The target was the PUA domain of glutamate 5-kinase 2 from Bacillus subtilis. The site examined spanned several strands, the adjoining loops and a short stretch of helix, and the binder was a 124-residue nanobody.

Target sequence: EGEMILSDDCSRKITNGQSSLYLDGVQKIKGKFKSGSVVRLMDSKGTEIGLGIVNYSSVQLQEPEKKKELTNRALID

Starting nanobody: QVQLVESVGGLVQPGDSLRLSCAASGPTSSIYATAWFRQVPGKEREFVSHIKSDGRIHYADSVEGRFTISRDSAKRTVYLQMNTLAPEDTAAYYCAALEPPPRGGPNILRQASWGQGTLVTVSS

Residues were numbered sequentially along each chain, not by an antibody scheme. All structures and outcomes were model predictions, and none was tested experimentally. Each mutant was made from, and compared with, the running best. Initially this was the starting nanobody, which the model could not place reliably on the target.

Consider Lys52 to Ser and Arg56 to Ser in CDR2 with Asn107 to Gln in CDR3, which worsened predicted binding. Neither parent nor mutant had a reliable pose, so contacts offered no explanation.

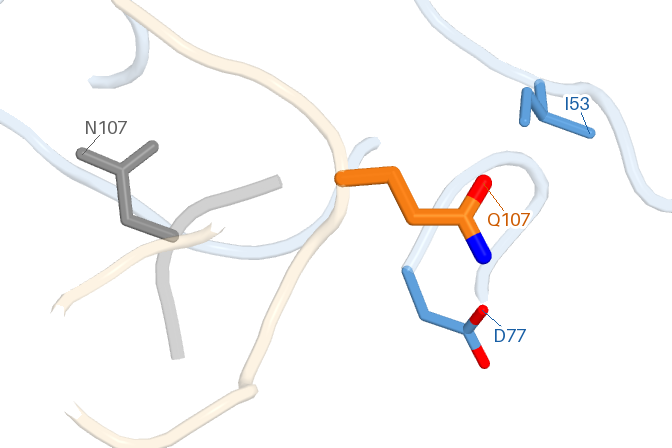
Asn107 to Gln near target Ile53 and Asp77, with the old binder overlaid on the new pose (in close-ups, old side chains are gray, new ones orange and target residues blue). Here and below, any dashes link polar atoms that lie close in one sampled model; the text goes by what most predictions agree on, which may be fewer bonds.

The CDR3 mutations Pro101 to Phe, Ile108 to Val and Gln111 to Glu were favorable for predicted binding. A defined pose emerged, with Phe101 against target Gly50 and Val108 among target Ile14, Leu41 and Gly50. Glu111 lay against target Leu51, though close to the like-charged Glu48. Covering this nonpolar patch may have anchored the loop, and all three mutations were kept.

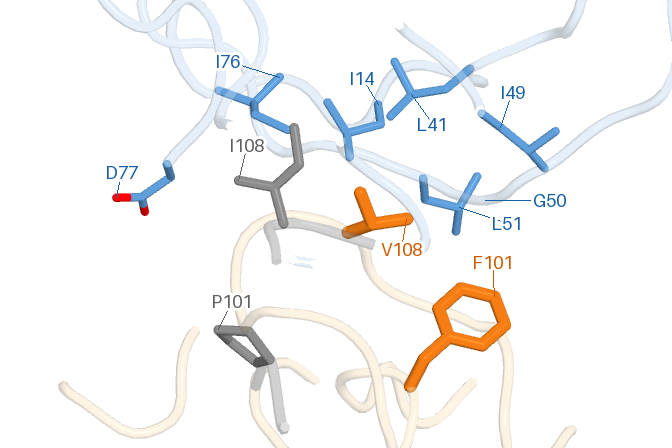
Ile108 to Val and Pro101 to Phe around target Ile14, Leu41 and Gly50.

Leu98 to Phe and Arg103 to His, within CDR3, disfavored modelled binding. Leu98 had rested on target Val38 and Arg103 had grazed target Asn16, but the mutant could not be placed reliably. A rigid ring may have fitted poorly against Val38.

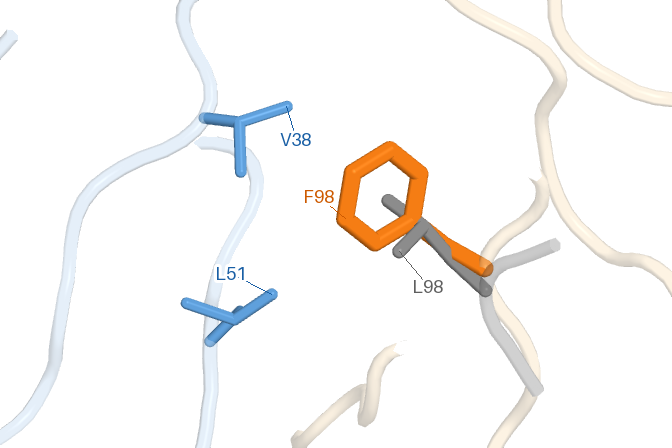
Leu98 to Phe beside target Val38 and Leu51.

For the CDR2 mutant combining His58 to Asn and Tyr59 to Trp, predicted binding improved. Asn58 kept the contact with target Gly36 and added a hydrogen bond to the target's Ser35 backbone, suggesting that a short amide suited this loop. Trp59 lay against target Lys34, where Tyr59 had made a backbone hydrogen bond. Although binder Asp61 lost its salt bridge to Lys34, this mutant became the running best.

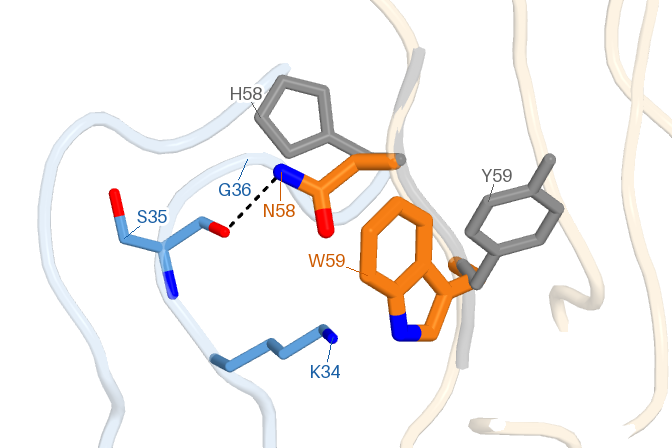
His58 to Asn and Tyr59 to Trp at target Lys34, Ser35 and Gly36.

Tyr32 to His in CDR1 and Asn58 to Gln, when placed in the running best, shifted predicted binding sharply for the worse. No dependable pose remained. Tyr32 had covered target Ile53 while hydrogen bonding to target Asp77, a dual role that histidine may have been too short to fill. The longer Gln58 may also have misplaced its amide.

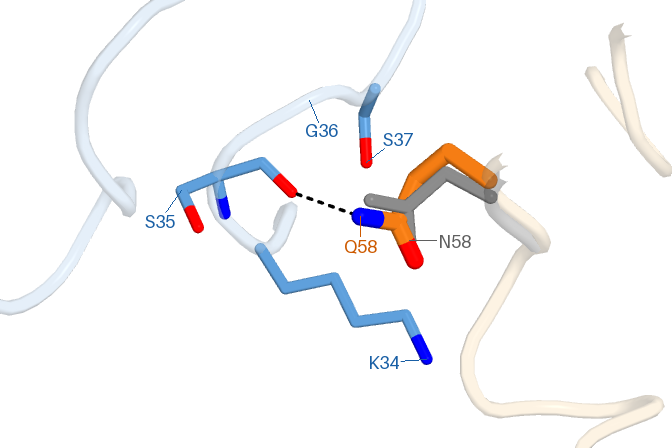
Asn58 to Gln beside target Lys34 through Ser37.

Consider Tyr32 to Thr with Trp59 to Asp, which greatly worsened predicted binding. Thr32 made no consistent contact, and Asp59 offered target Lys34 a backbone hydrogen bond in place of the ring. Binder Lys52 and Asn107 also lost their bonds to target Asp77. These losses apparently outweighed new contacts, including the restored Asp61 salt bridge.

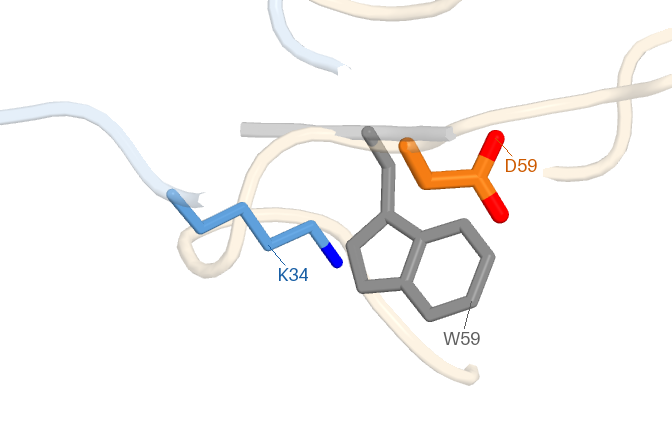
Trp59 to Asp beside target Lys34.

Lys52 to Leu, Asn58 to His and Trp59 to Tyr were together strongly unfavorable for computed binding. Leu52 still met target Ile53 but had no charge to pair with target Asp77. His58 lacked the bond to target Ser35, and Tyr59 left target Lys34. In the framework, Glu44 lost its salt bridge to target Arg40 and Phe47 left target Ser37 and Val38, suggesting a wider disturbance.

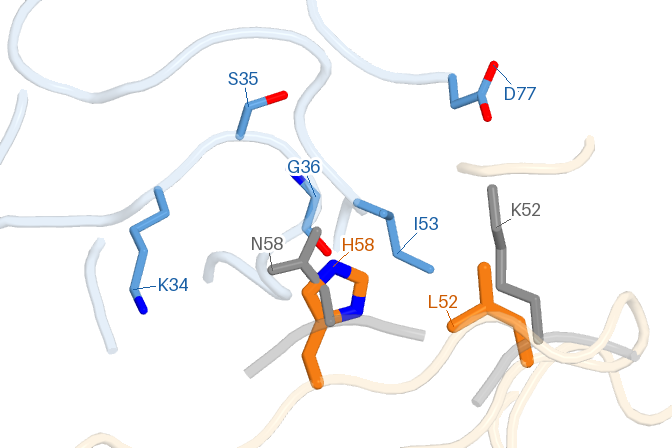
Asn58 to His and Lys52 to Leu near target Ser35, Gly36, Ile53 and Asp77.

Asn58 to His and Val108 to Ile, within the binding loops, disfavored predicted binding. Ile108 reached the same target residues as valine. His58 again lacked the bond to target Ser35, and neighboring Trp59 came away from target Lys34, making CDR2 the likelier source of the decline.

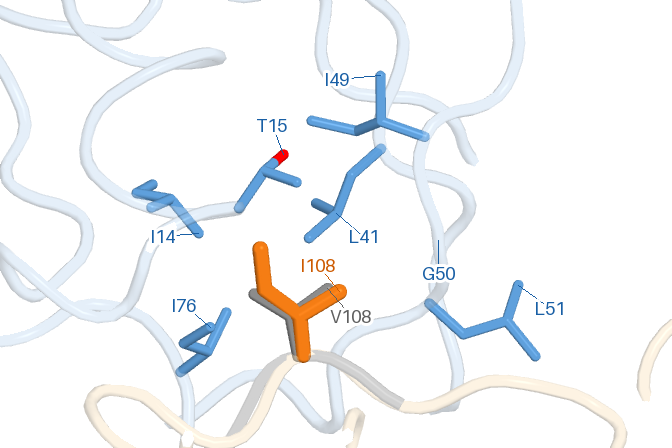
Val108 to Ile among target Ile14, Leu41 and Gly50.

For the mutant with Ser53 to Trp, Trp59 to Tyr and Gly104 to Ser, modelled binding deteriorated. Binder position 53 made no consistent contact with either side chain, and Ser104 only brushed target Ile14, Thr15 and Gly17. Tyr59 traded ring contact with target Lys34 for a backbone hydrogen bond. Binder Tyr32 and Asn107 both lost hydrogen bonds to target Asp77, which may have contributed.

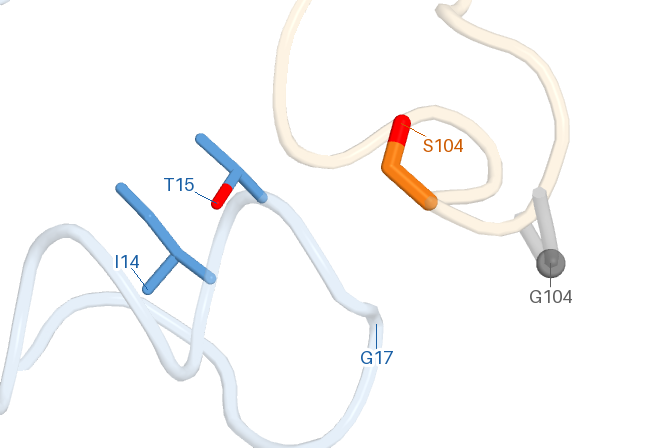
Gly104 to Ser near target Ile14, Thr15 and Gly17.

Gly104 to Ala and Asn107 to Gly, when placed in the running best, shifted predicted binding favorably. Ala104 lightly touched target Ile14, Thr15 and Gly17. Gly107 gave up the hydrogen bond to the target's Asp77 backbone, and Val108 left target Ile14, but binder Arg103 gained a backbone-to-backbone bond with target Gly17. Glycine's flexibility may have let CDR3 settle differently. Both mutations were carried forward.

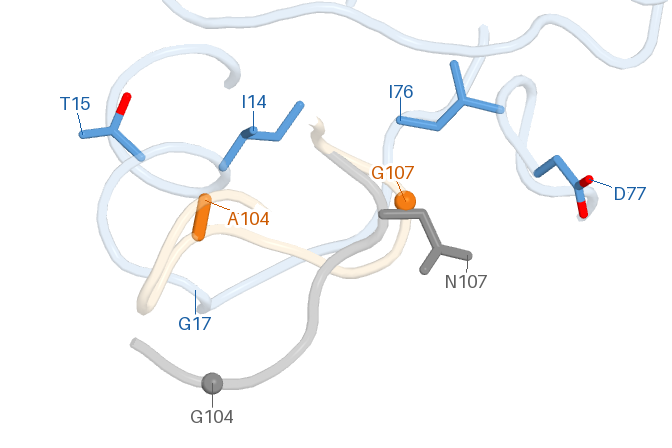
Asn107 to Gly and Gly104 to Ala near target Ile14, Thr15, Gly17 and Asp77.

Consider Arg56 to Ser, Ile57 to Thr, Arg103 to Gly and Ala112 to Leu, which improved predicted binding. Gly103 preserved the bond to target Gly17, which needed no side chain. Arg56 had only grazed target Asp77, and Ser56, Thr57 and Leu112 made no lasting contact. Binder Asn58 gained a hydrogen bond to target Lys34, but contacts otherwise explained little. This mutant became the running best.

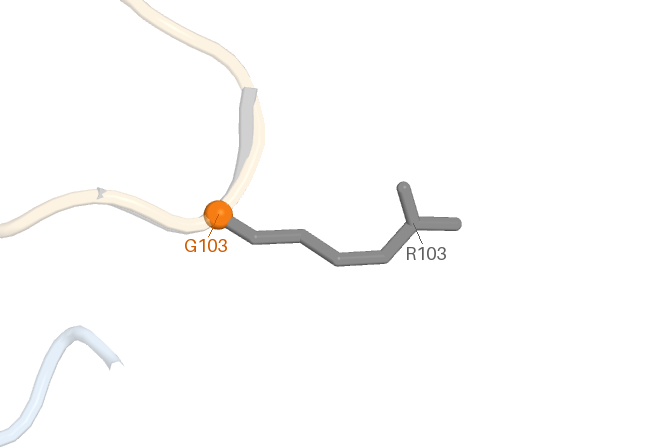
Arg103 to Gly, with no target residue close enough to be drawn.

Asn58 to His with Pro106 to Gln was unfavorable for predicted binding. His58 stayed against target Gly36 but lost the hydrogen bond to target Lys34. Gln106 only skimmed target Ser20 and Ile76, whereas proline had sat against Ser20 and may have stiffened the loop. Binder Glu44 also approached the like-charged target Glu1.

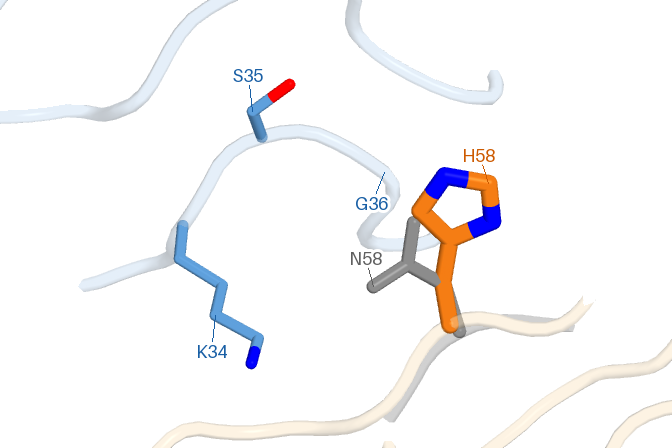
Asn58 to His at target Lys34, Ser35 and Gly36.

Gly105 to Tyr, Pro106 to Tyr, Gly107 to Arg and Leu109 to Arg, all within CDR3, strongly disfavored modelled binding. The pose became unreliable. Gly105 and Leu109 had formed backbone hydrogen bonds with target Ile14 and Leu51, respectively, and the leucine had covered target Leu51 and Ile53. Bulk in a close-fitting loop and charge on a nonpolar patch were both plausible causes.

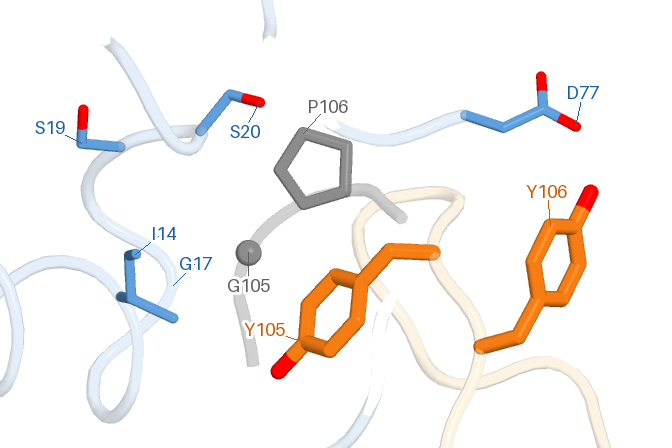
Gly105 to Tyr and Pro106 to Tyr, overlaid on the earlier pose near target Ile14, Gly17, Ser19 and Ser20.

For the mutant with Lys52 to Ser and Gly103 to Tyr, predicted binding deteriorated greatly. Ser52 lost the salt bridge to target Asp77 and scarcely reached target Ile53, while binder Tyr32 also lost its bond to Asp77. Tyr103 leaned on target Gly17 without the backbone bond. Added nonpolar contacts elsewhere apparently did not compensate.

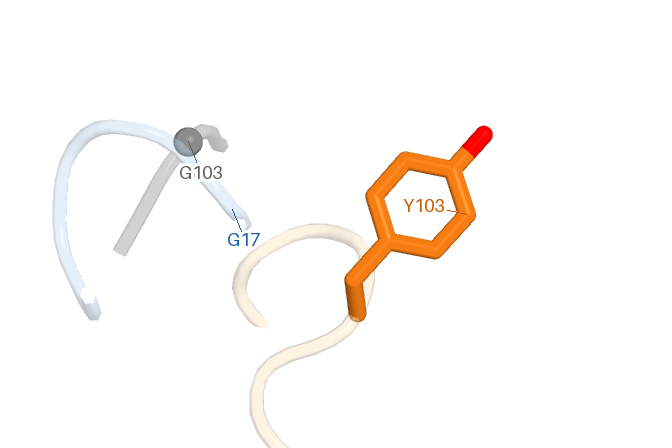
Gly103 to Tyr near target Gly17, with the old binder overlaid on the new pose.

His50 to Ile, Lys52 to Arg, Gly103 to Leu and Val108 to Phe, when placed in the running best, shifted computed binding far in the unfavorable direction. Ile50 kept target Val38 but lost target Ile53 and the hydrogen bond to the target's Gly36 backbone. Arg52, despite its charge, made no salt bridge to target Asp77, and Leu103 lost the bond to target Gly17. Phe108 touched a wider target surface, including Ile14, Leu21 and Ile76, yet binder Tyr32 disengaged. The larger ring may have displaced the binder.

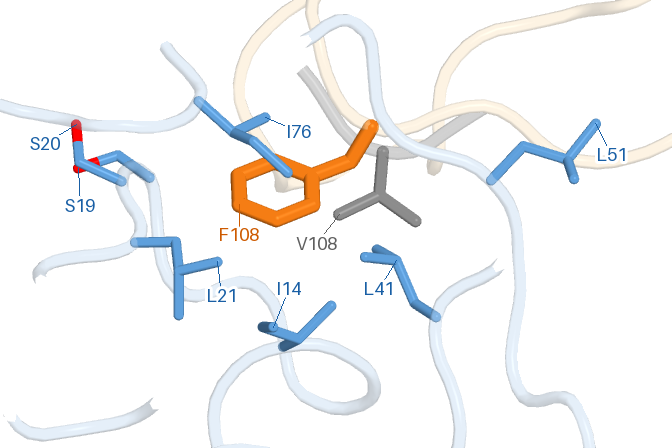
Val108 to Phe among target Ile14, Ser20, Leu21, Leu41 and Ile76.

Consider Trp59 to Tyr with Gly105 to His, which worsened predicted binding. Both retained their backbone bonds, and His105 added contact with target Ser19 and Ser20. However, Tyr59 no longer lay against target Lys34, and binder Asn58, Phe101 and Pro106 lost interactions with target Lys34, Gly50 and Ser20, respectively. New salt bridges from binder Asp61 and Glu64 to Lys34 apparently did not offset this.

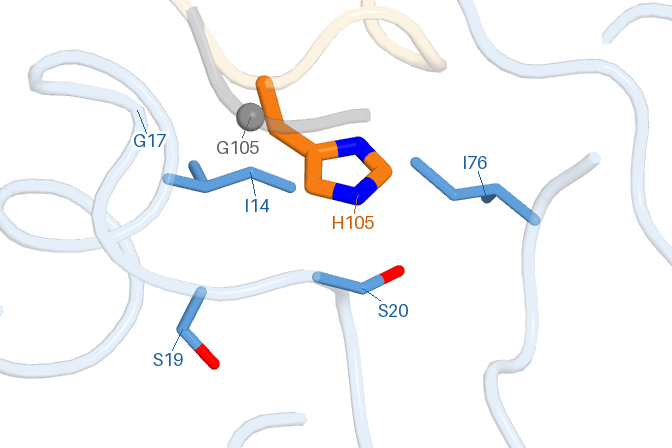
Gly105 to His near target Ile14, Ser19 and Ser20.

Asn58 to His, Trp59 to Tyr, Ala104 to Ser and Glu111 to Tyr were together strongly unfavorable for predicted binding. Tyr111 removed a like-charge pairing with target Glu48, but the mutations also replaced both CDR2 residues that had held target Lys34. With no trustworthy pose, the cause could not be assigned.

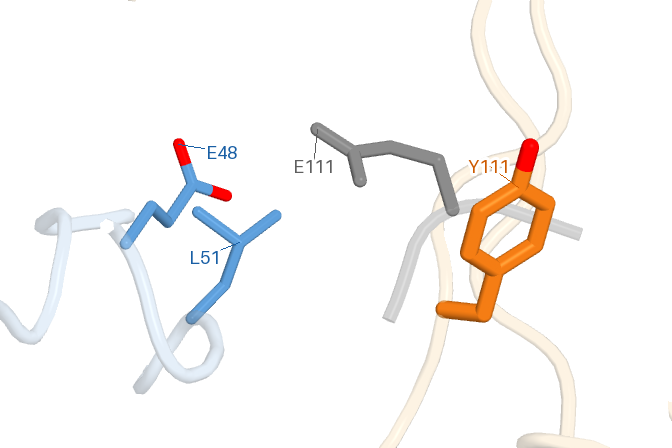
Glu111 to Tyr, overlaid on the earlier pose near target Glu48 and Leu51.

The best design overall was the mutant that introduced Ser56, Thr57, Gly103 and Leu112. It also carried Asn58, Trp59, Phe101, Ala104, Gly107, Val108 and Glu111. Its predicted binding was far better than that of the starting nanobody, and its interface was modelled with confidence.

Final design: QVQLVESVGGLVQPGDSLRLSCAASGPTSSIYATAWFRQVPGKEREFVSHIKSDGSTNWADSVEGRFTISRDSAKRTVYLQMNTLAPEDTAAYYCAALEPFPGAGPGVLRELSWGQGTLVTVSS

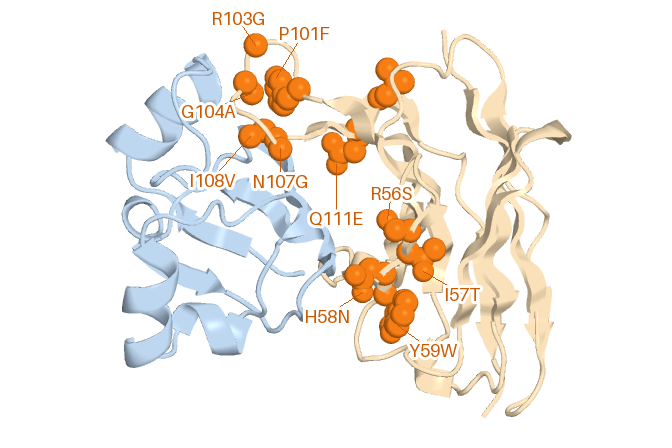
The final complex, with the target in pale blue, the binder in pale orange and side chains differing from the start as orange spheres.

The predictions favored the following combination, although no mutation was tested alone. Target Ile53 and Asp77 were best met by side chains joining a nonpolar body to a polar tip, namely binder Tyr32 and Lys52. The target's Lys34 to Gly36 loop suited a short amide at binder position 58, a broad ring at 59 and a hydrogen bond from His50. Binder Phe37, Phe47 and Leu98 covered target Val38, while Phe101, Val108 and Leu109 covered target Gly50, Leu41 and Leu51. Small residues at binder positions 103, 104, 105 and 107, with Pro106, accompanied a close backbone fit to target Ile14 and Gly17.

The predictions argued against replacing binder Tyr32 or Lys52, placing histidine or glutamine at 58, returning Trp59 to tyrosine, or crowding the CDR3 tip. Salt bridges from the framework to target Lys34 repeatedly appeared in poorer mutants, so they were no substitute for the favored Asn58 and Trp59 contacts.